# Designing a nanobody against a Sphaerimonospora HEAT repeat protein

The target is a HEAT repeat protein from Sphaerimonospora, possibly a single domain of it: MAIQKGIGLVAELAEHAGEVNIRGSCIELLGDAGEAEEVIRRFSIRLASENDPSVRADLAAAMAAAAIRVEESAERTAELCADLLADESAAVRFRVARVLLRARPTGVDLEHAESVLDTAYSEVRRTGGFRDEYA

The starting nanobody, numbered sequentially along its chain: QVQLVESGGGLVRPGGSLRLSCAASGSISIIFSAGWYRQAPGKQRELVARISSSSGTEYADSVKGRFTISRDNAKNAVYLQMNSLKPEDTAVYYCNALDLLTGLNLYWGQGTQVTVSS

In silico complex, binder last:
Amino acid sequence: MAIQKGIGLVAELAEHAGEVNIRGSCIELLGDAGEAEEVIRRFSIRLASENDPSVRADLAAAMAAAAIRVEESAERTAELCADLLADESAAVRFRVARVLLRARPTGVDLEHAESVLDTAYSEVRRTGGFRDEYA
Amino acid sequence: QVQLVESGGGLVRPGGSLRLSCAASGSISIIFSAGWYRQAPGKQRELVARISSSSGTEYADSVKGRFTISRDNAKNAVYLQMNSLKPEDTAVYYCNALDLLTGLNLYWGQGTQVTVSS
């Protein structure tokens, strides 16, 4: 009961908090602990219309983390992560690669994720879009 | 139900061109992301091209510069333009897509044969 009430509040803050860092932290918590299919559904819709690179990166990382938790859908997870690793935004590519390298799920090309991480990290630092250290 | 249907395969001579199409049928769907894969006899299925939810594209090294993936959101369709075809491109080509309306369910098409031969 307390965990469910807390997750409901986190979902409200992930969507509506005025502070970007608060929204980002709530998004990350939902990726790790929220109901996985609901996280994937809600955040894919938000990602489709989100233009802020740091919020896009938060959403994508949470989607990847949630998808990994759905073990019976490993092929879907591989395809989703491959999509996010090819995102136009280096911030998105970096954050998703990091989730994959931490979790090391089966069925995902981790060597590719390492290559993407290195390339995206360099690009993010050059463009100033790196926010991950503050979440 | 979402069902992906490939078309445009066939027999073509080396150096020729084909355009593959992948369209959702049945229920209305919104493609989040899509890809083309191919599988030659005795080989594992491999990625050919992907078009991401952010319009980013990815190509296998063996097709880069010769193949182009694109999408038409109004028609909910994905295309693969294949130019300068080589015998090594002979395979069954499959499209797949993550569907936004079903919470990113993954769907595969049935495949279409591409044969590049003299």
């Amino acid at each position: 009961m307390a965990i469910q009430k807390g997750i409901g509040l986190v979902a409200e803050l992930a969507e509506h908090a005025g502070e970007v860092n608060i929204r980002g932290s709530c998004i990350e918590l939902l990726g790790d602990a929220g109901e996985a299919e609901e996280v994937i559904r809600r955040f894919s819709i938000r990602l489709a219309s989100e233009n802020d690179p740091s919020v896009r990166a938060d959403l994508a990382a949470a989607m990847a983390a949630a998808a990994i938790r759905v073990e019976e859908s490993a092929e879907r997870t591989a395809e989703l992560c491959a999509d996010l690793l090819a995102d136009e935004s280096a911030a998105v590519r970096f954050r998703v690669a990091r989730v994959l390298l931490r979790a090391r799920p089966t069925g995902v090309d981790l060597e590719h994720a390492e290559s993407v991480l290195d390339t995206a990290y360099s690009e993010v630092r050059r463009t100033g879009g790196f926010r991950d250290e503050y979440a | 139900q979402v069902q992906l249907v490939e078309s445009g395969g066939g027999l073509v001579r080396p150096g020729g061109s084909l355009r593959l199409s992948c369209a959702a049928s049945g229920s209305i769907s919104i493609i989040f992301s899509a890809g083309w894969y191919r599988q030659a006899p005795g080989k594992q299925r491999e990625l050919v091209a992907r078009i991401s939810s952010s319009s980013g594209t990815e190509y296998a090294d063996s097709v880069k510069g010769r193949f182009t993936i694109s999408r038409d959101n109004a028609k909910n369709a994905v295309y693969l333009q294949m130019n300068s075809l080589k015998p090594e491109d002979t395979a069954v080509y499959y499209c797949n897509a993550l569907d936004l309306l079903t919470g990113l369910n993954l769907y595969w098409g049935q495949g279409t044969q591409v044969t590049v031969s003299s």

Nothing here is measured in a lab: every structure and every outcome is a computer prediction.

Round 1. With F32L, the binder is predicted to be far looser than the parent, our best design so far. In the parent, F32 of CDR1 rests against the target's helical residue S44. With leucine there, the binder has no reliable placement. Leucine is also hydrophobic, so the missing ingredient may be the broad, flat aromatic ring.

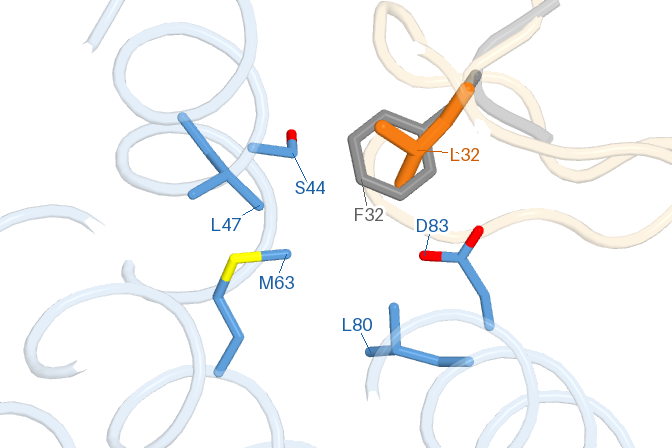
F32L overlaid on the parent's pose near target S44, L80 and D83, with the old side chain gray, the new one orange and target residues blue. Dashes in these pictures mark polar contacts in a single prediction; the text counts only contacts that most of the models share.

Round 2. The binder with S55Y is predicted to underperform the parent by a wide margin. S55 in CDR2 only grazes the target's loop residue E88, yet the tyrosine variant cannot be docked with confidence. A bulky, rigid ring may be hard to accommodate here, though so faint a contact explains little.

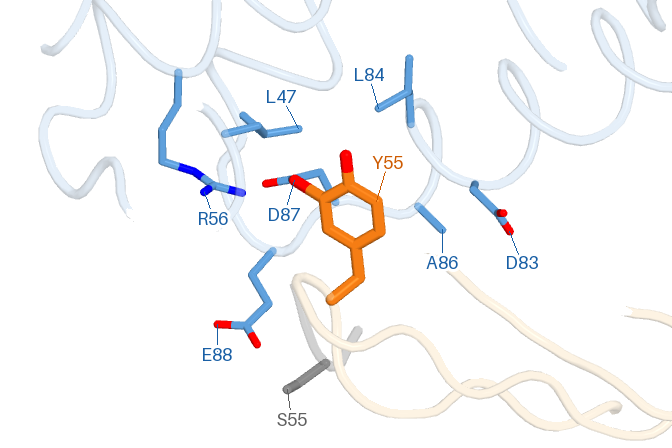
S55Y near target D87 and E88.

Round 3. Our model suggests that S52K+L104N severely hinders recognition of the target. S52 in CDR2 lies against target D83, while L104 in CDR3 covers target I40, S44 and L80. The variant has no dependable pose. Lysine could crowd a site suited to serine despite its complementary charge, or asparagine could weaken the hydrophobic contact. This pair cannot tell us which.

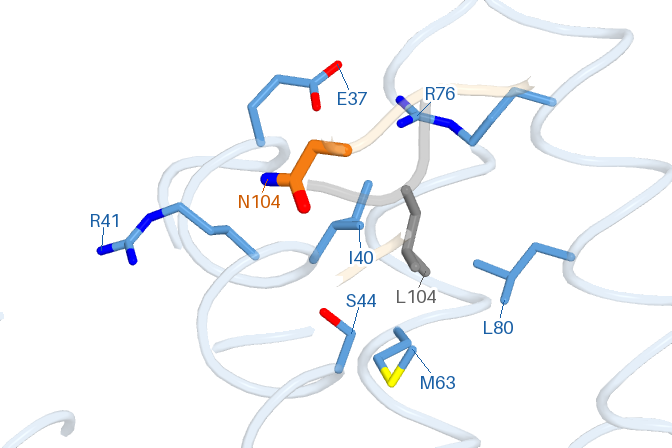
L104N overlaid on the parent's pose, near target I40, S44 and L80.

Round 4. F32Y is predicted to be roughly neutral for binding. The ring trades its contact with target S44 for one with D83, while the binder's S54 loses its hydrogen bonds to target D87 and the E88 backbone. Set beside F32L, this suggests that an aromatic ring matters and that an added hydroxyl is tolerated. The parent keeps F32.

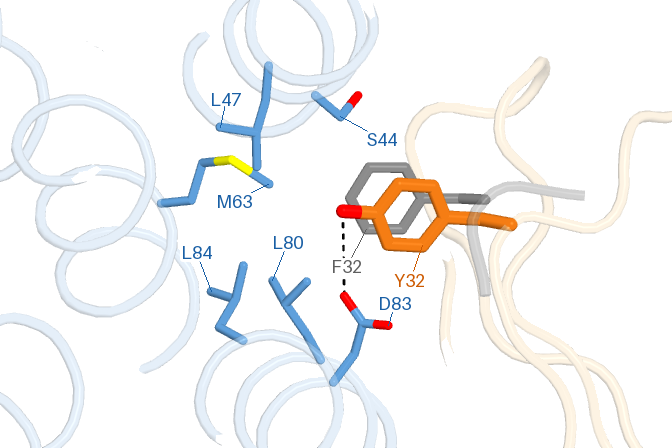
F32Y near target S44, L80 and D83.

Round 5. S53A+G56P likely leaves the binder much looser than the parent. In CDR2, S53 hydrogen-bonds to target D83 through both its side chain and its backbone, and G56 brushes target A86 and E88. No trustworthy complex emerges for the variant. Alanine removes the hydroxyl and proline restricts the loop's backbone, so either could be responsible.

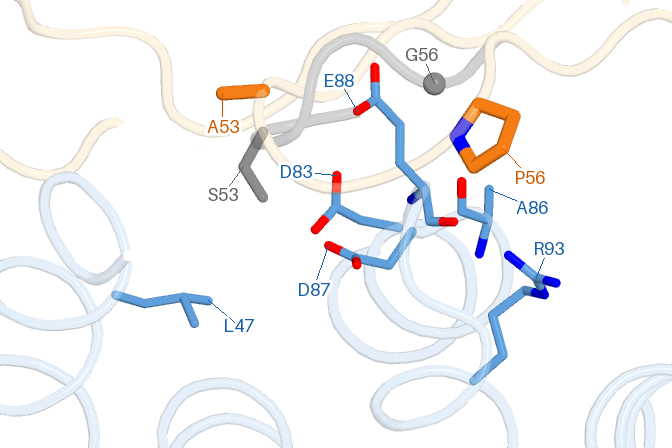
S53A+G56P overlaid on the parent's pose, near target D83, A86 and E88.

Round 6. The binder with L104S is expected to fall far short of the parent. Leucine's contacts with target I40, S44 and L80 give way to an uncertain pose. This time position 104 changes alone, so the loss belongs to it. A small polar serine probably cannot cover the greasy surface of I40 and L80.

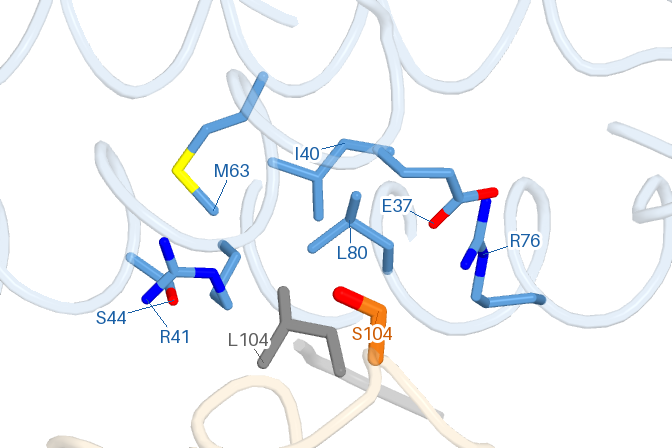
L104S near target I40, S44 and L80.

Round 7. Our model suggests that L106W badly impairs recognition. L106 in CDR3 nestles against E75, R76 and E79 on a target helix, and with tryptophan the binder finds no convincing position. Charged residues have hydrocarbon stems that a leucine can lean on, and that fit may depend closely on its shape.

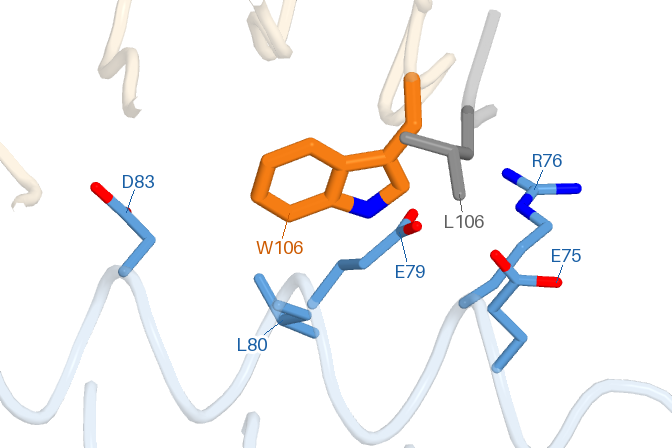
L106W near target E75, R76 and E79.

Round 8. S54T+G103E is predicted to be strongly unfavorable for binding. S54 in CDR2 hydrogen-bonds to target D87 and the E88 backbone, and the backbone of G103 in CDR3 bonds to target R76. The variant's placement is unresolved. Threonine adds a branch, while glutamate brings a negative charge and less backbone freedom than glycine. Their effects cannot be separated.

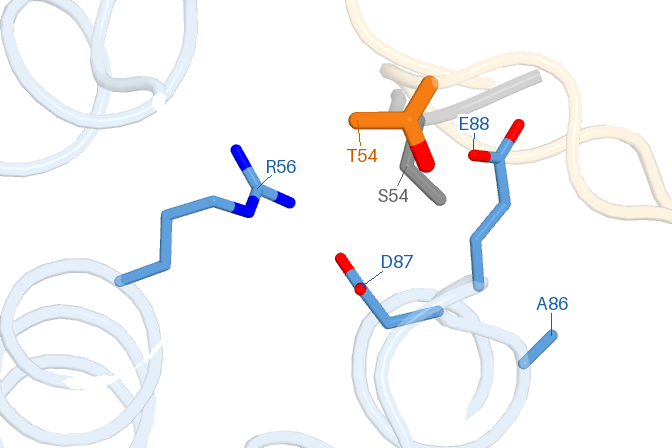
S54T near target D87 and E88.

Round 9. With S55K, predicted binding is about on par with the parent. Serine's glancing contact with target E88 disappears, and lysine finds no lasting partner despite the nearby negative charge. Unlike tyrosine's rigid ring, its flexible chain may simply swing into solvent. The parent keeps S55.

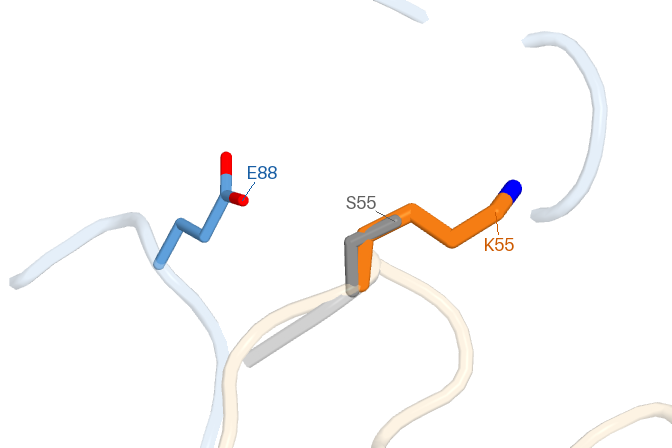
S55K near target E88.

Round 10. The binder with L101A is predicted to outbind the parent. Neither leucine nor alanine at this CDR3 position makes a persistent contact with the target, so the contacts do not explain the gain. Trimming an unengaged hydrophobic side chain might help the loop settle, but that is conjecture. L101A is carried forward in the new parent.

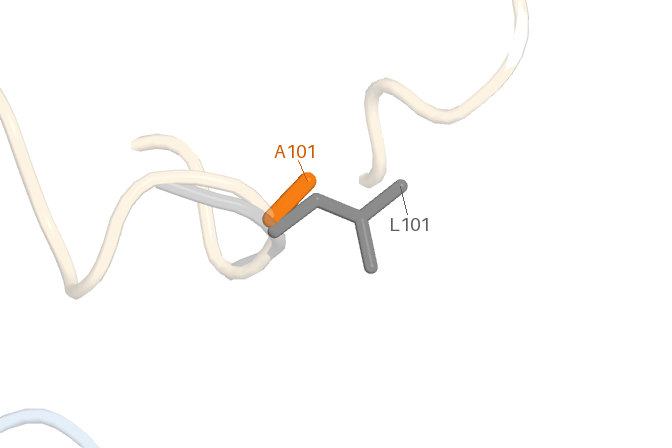
L101A, with no target residue close enough to draw.

Round 11. Our model suggests that L106F greatly weakens recognition of the target. Where leucine sits against target E75, R76 and E79, phenylalanine leaves the binder without a credible pose. It is smaller than tryptophan and still hydrophobic, so a flat ring seems a poor replacement for leucine's forked tip.

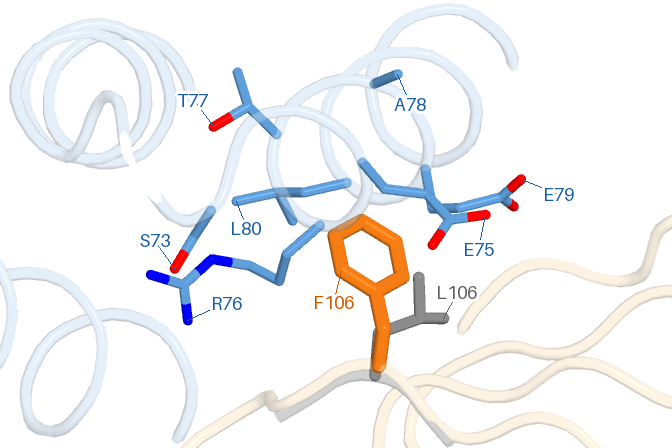
L106F overlaid on the parent's pose, near target E75, R76 and E79.

Round 12. L100I+L104N is predicted to be highly unfavorable for binding. In CDR3, I100 keeps leucine's contact with target S44 but loses I45. L104 lies against target I40, S44 and L80 and makes a backbone hydrogen bond to R76, whereas N104 only skims I40, R41, S44 and R76. Elsewhere, binder F32 gains target L80, but binder Y37 no longer presses against E79 and S54 loses its bond to the E88 backbone. The result fits a need for hydrophobic bulk at 104, though L100I may contribute.

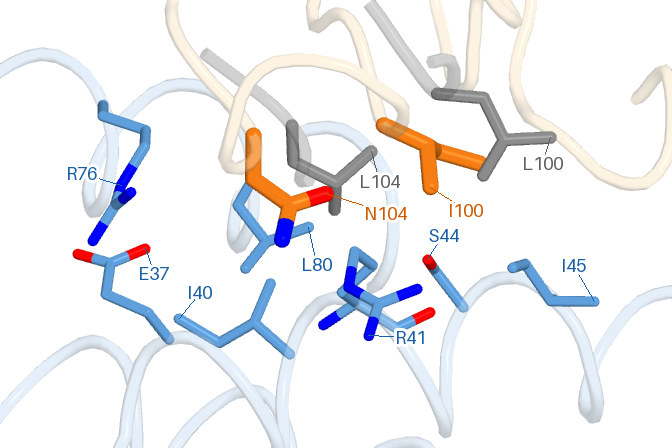
L100I+L104N near target I40, S44, I45 and L80.

Round 13. S54D likely makes binding far weaker than the parent's. S54 touches target D87 and E88 and hydrogen-bonds to the E88 backbone, while the aspartate variant cannot be placed reliably. Repulsion is a plausible cause, since the substitution sets a negative charge beside acidic residues and removes a hydroxyl donor.

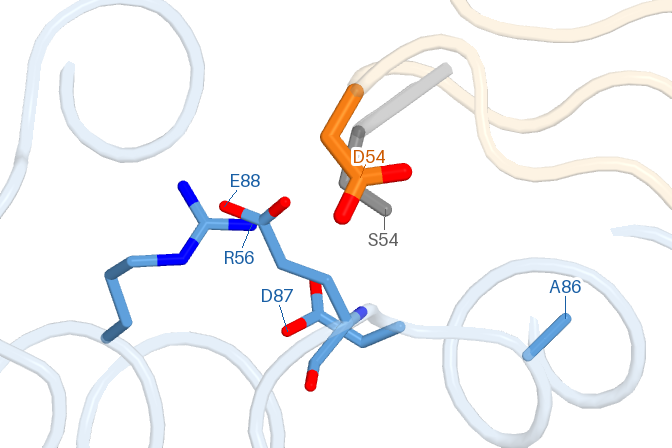
S54D overlaid on the parent's pose, near target D87 and E88.

Round 14. The binder with S33N+L98V is predicted to trail the parent badly. S33 in CDR1 abuts target D83, and L98 in CDR3 lies across target R76, E79 and L80. With both changed, the binding mode is uncertain. Asparagine may be too large or valine too short, but neither is tested alone.

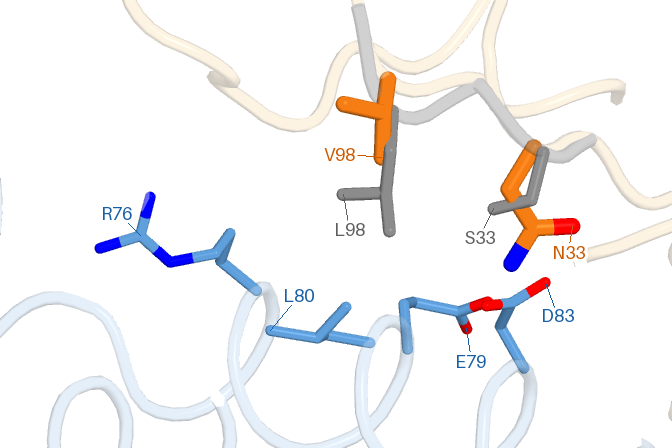
S33N+L98V overlaid on the parent's pose, near target E79, L80 and D83.

Round 15. Our model suggests that L106K sharply reduces recognition. Leucine's neighbors on the target include the acidic E75 and E79, yet lysine yields no well-defined complex. Target R76 is there too and could repel it, and an unbranched chain may not fill the space as leucine does.

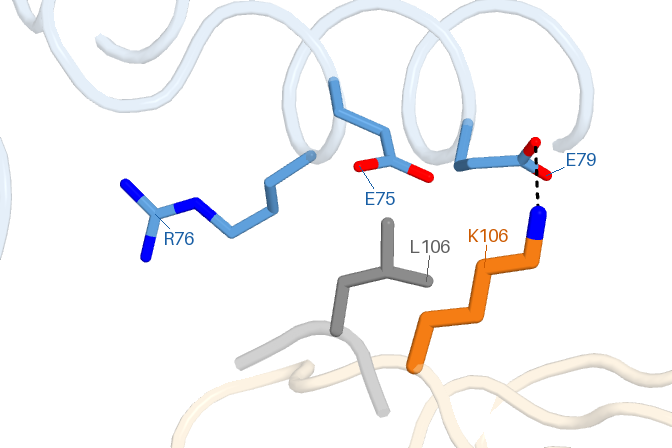
L106K near target E75, R76 and E79.

Round 16. L106I is predicted to be very unfavorable for binding. Even leucine's isomer fails to give a dependable pose against target E75, R76 and E79. Isoleucine has the same size and similar hydrophobicity but branches closer to the backbone. Together with the other substitutions here, this points to a requirement for leucine's particular shape.

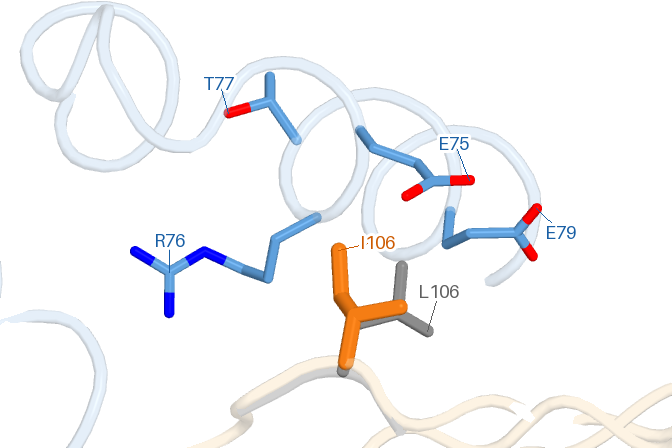
L106I overlaid on the parent's pose, near target E75, R76 and E79.

Round 17. With G56I+L104F, the binder is likely tighter than the parent. G56 only brushes target A86, whereas I56 settles against both A86 and E88. F104 keeps leucine's contacts with target I40 and L80 and its backbone bond to R76, gives up S44, and reaches E37, A67 and V70, with R76 now against it as well. The pose shifts: binder F32 gains target L80 and D83, and L100 trades target I45 for I40. Binder Y37 stops pressing against E79, and S54 loses its bond to the E88 backbone. Broader hydrophobic coverage could explain the gain, but neither substitution can take the credit alone. Both are kept.

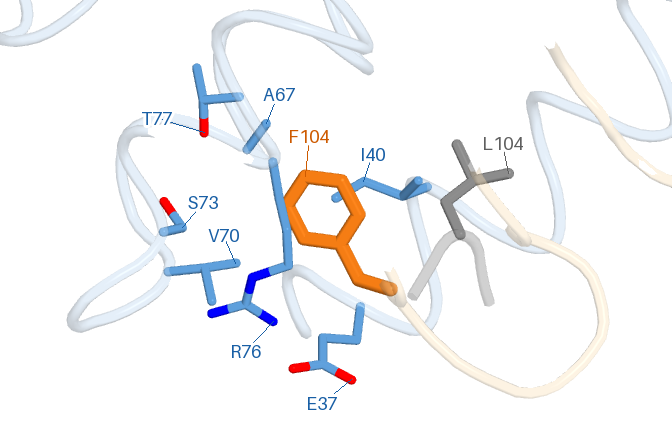
L104F near target E37, I40, A67, V70 and R76, with the previous binder overlaid on the new pose.

The best design overall carries G56I+L101A+L104F. It has a confidently modelled interface and is predicted to bind far better than the starting nanobody.

Its sequence is: QVQLVESGGGLVRPGGSLRLSCAASGSISIIFSAGWYRQAPGKQRELVARISSSSITEYADSVKGRFTISRDNAKNAVYLQMNSLKPEDTAVYYCNALDLATGFNLYWGQGTQVTVSS

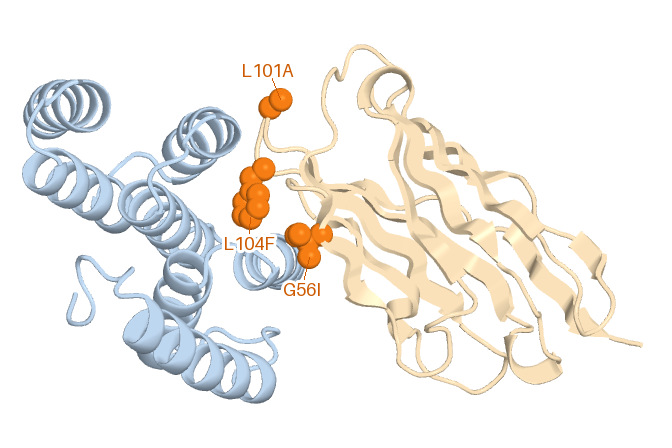
The final complex, with the target pale blue, the binder pale orange and side chains that differ from the start shown as orange spheres.

So what does this target want? The predictions favor hydrophobic CDR3 side chains over the helical surface around target I40 and L80: leucine at binder positions 98 and 100, and leucine or phenylalanine at 104. They favor leucine specifically at 106, an aromatic ring at 32, and alanine over leucine at 101. Isoleucine at 56 is supported only in company with F104.

The modelled interface also relies on polar partners for the target's acidic residues. Binder R45 forms a salt bridge with E75, and W108 hydrogen-bonds to it. Binder R50 forms a salt bridge with E79, joined by hydrogen bonds from Y37 and N96. None of these is varied, so their importance is inferred from the structure. Binder S33 touches target D83 and S53 hydrogen-bonds to it, and both are changed only in pairs that fare poorly.

The predictions argue against small polar residues at 104, aspartate at 54, tyrosine at 55, leucine at 32, and every replacement tried at 106. They also give no support to adding lysine just because an acidic residue is nearby.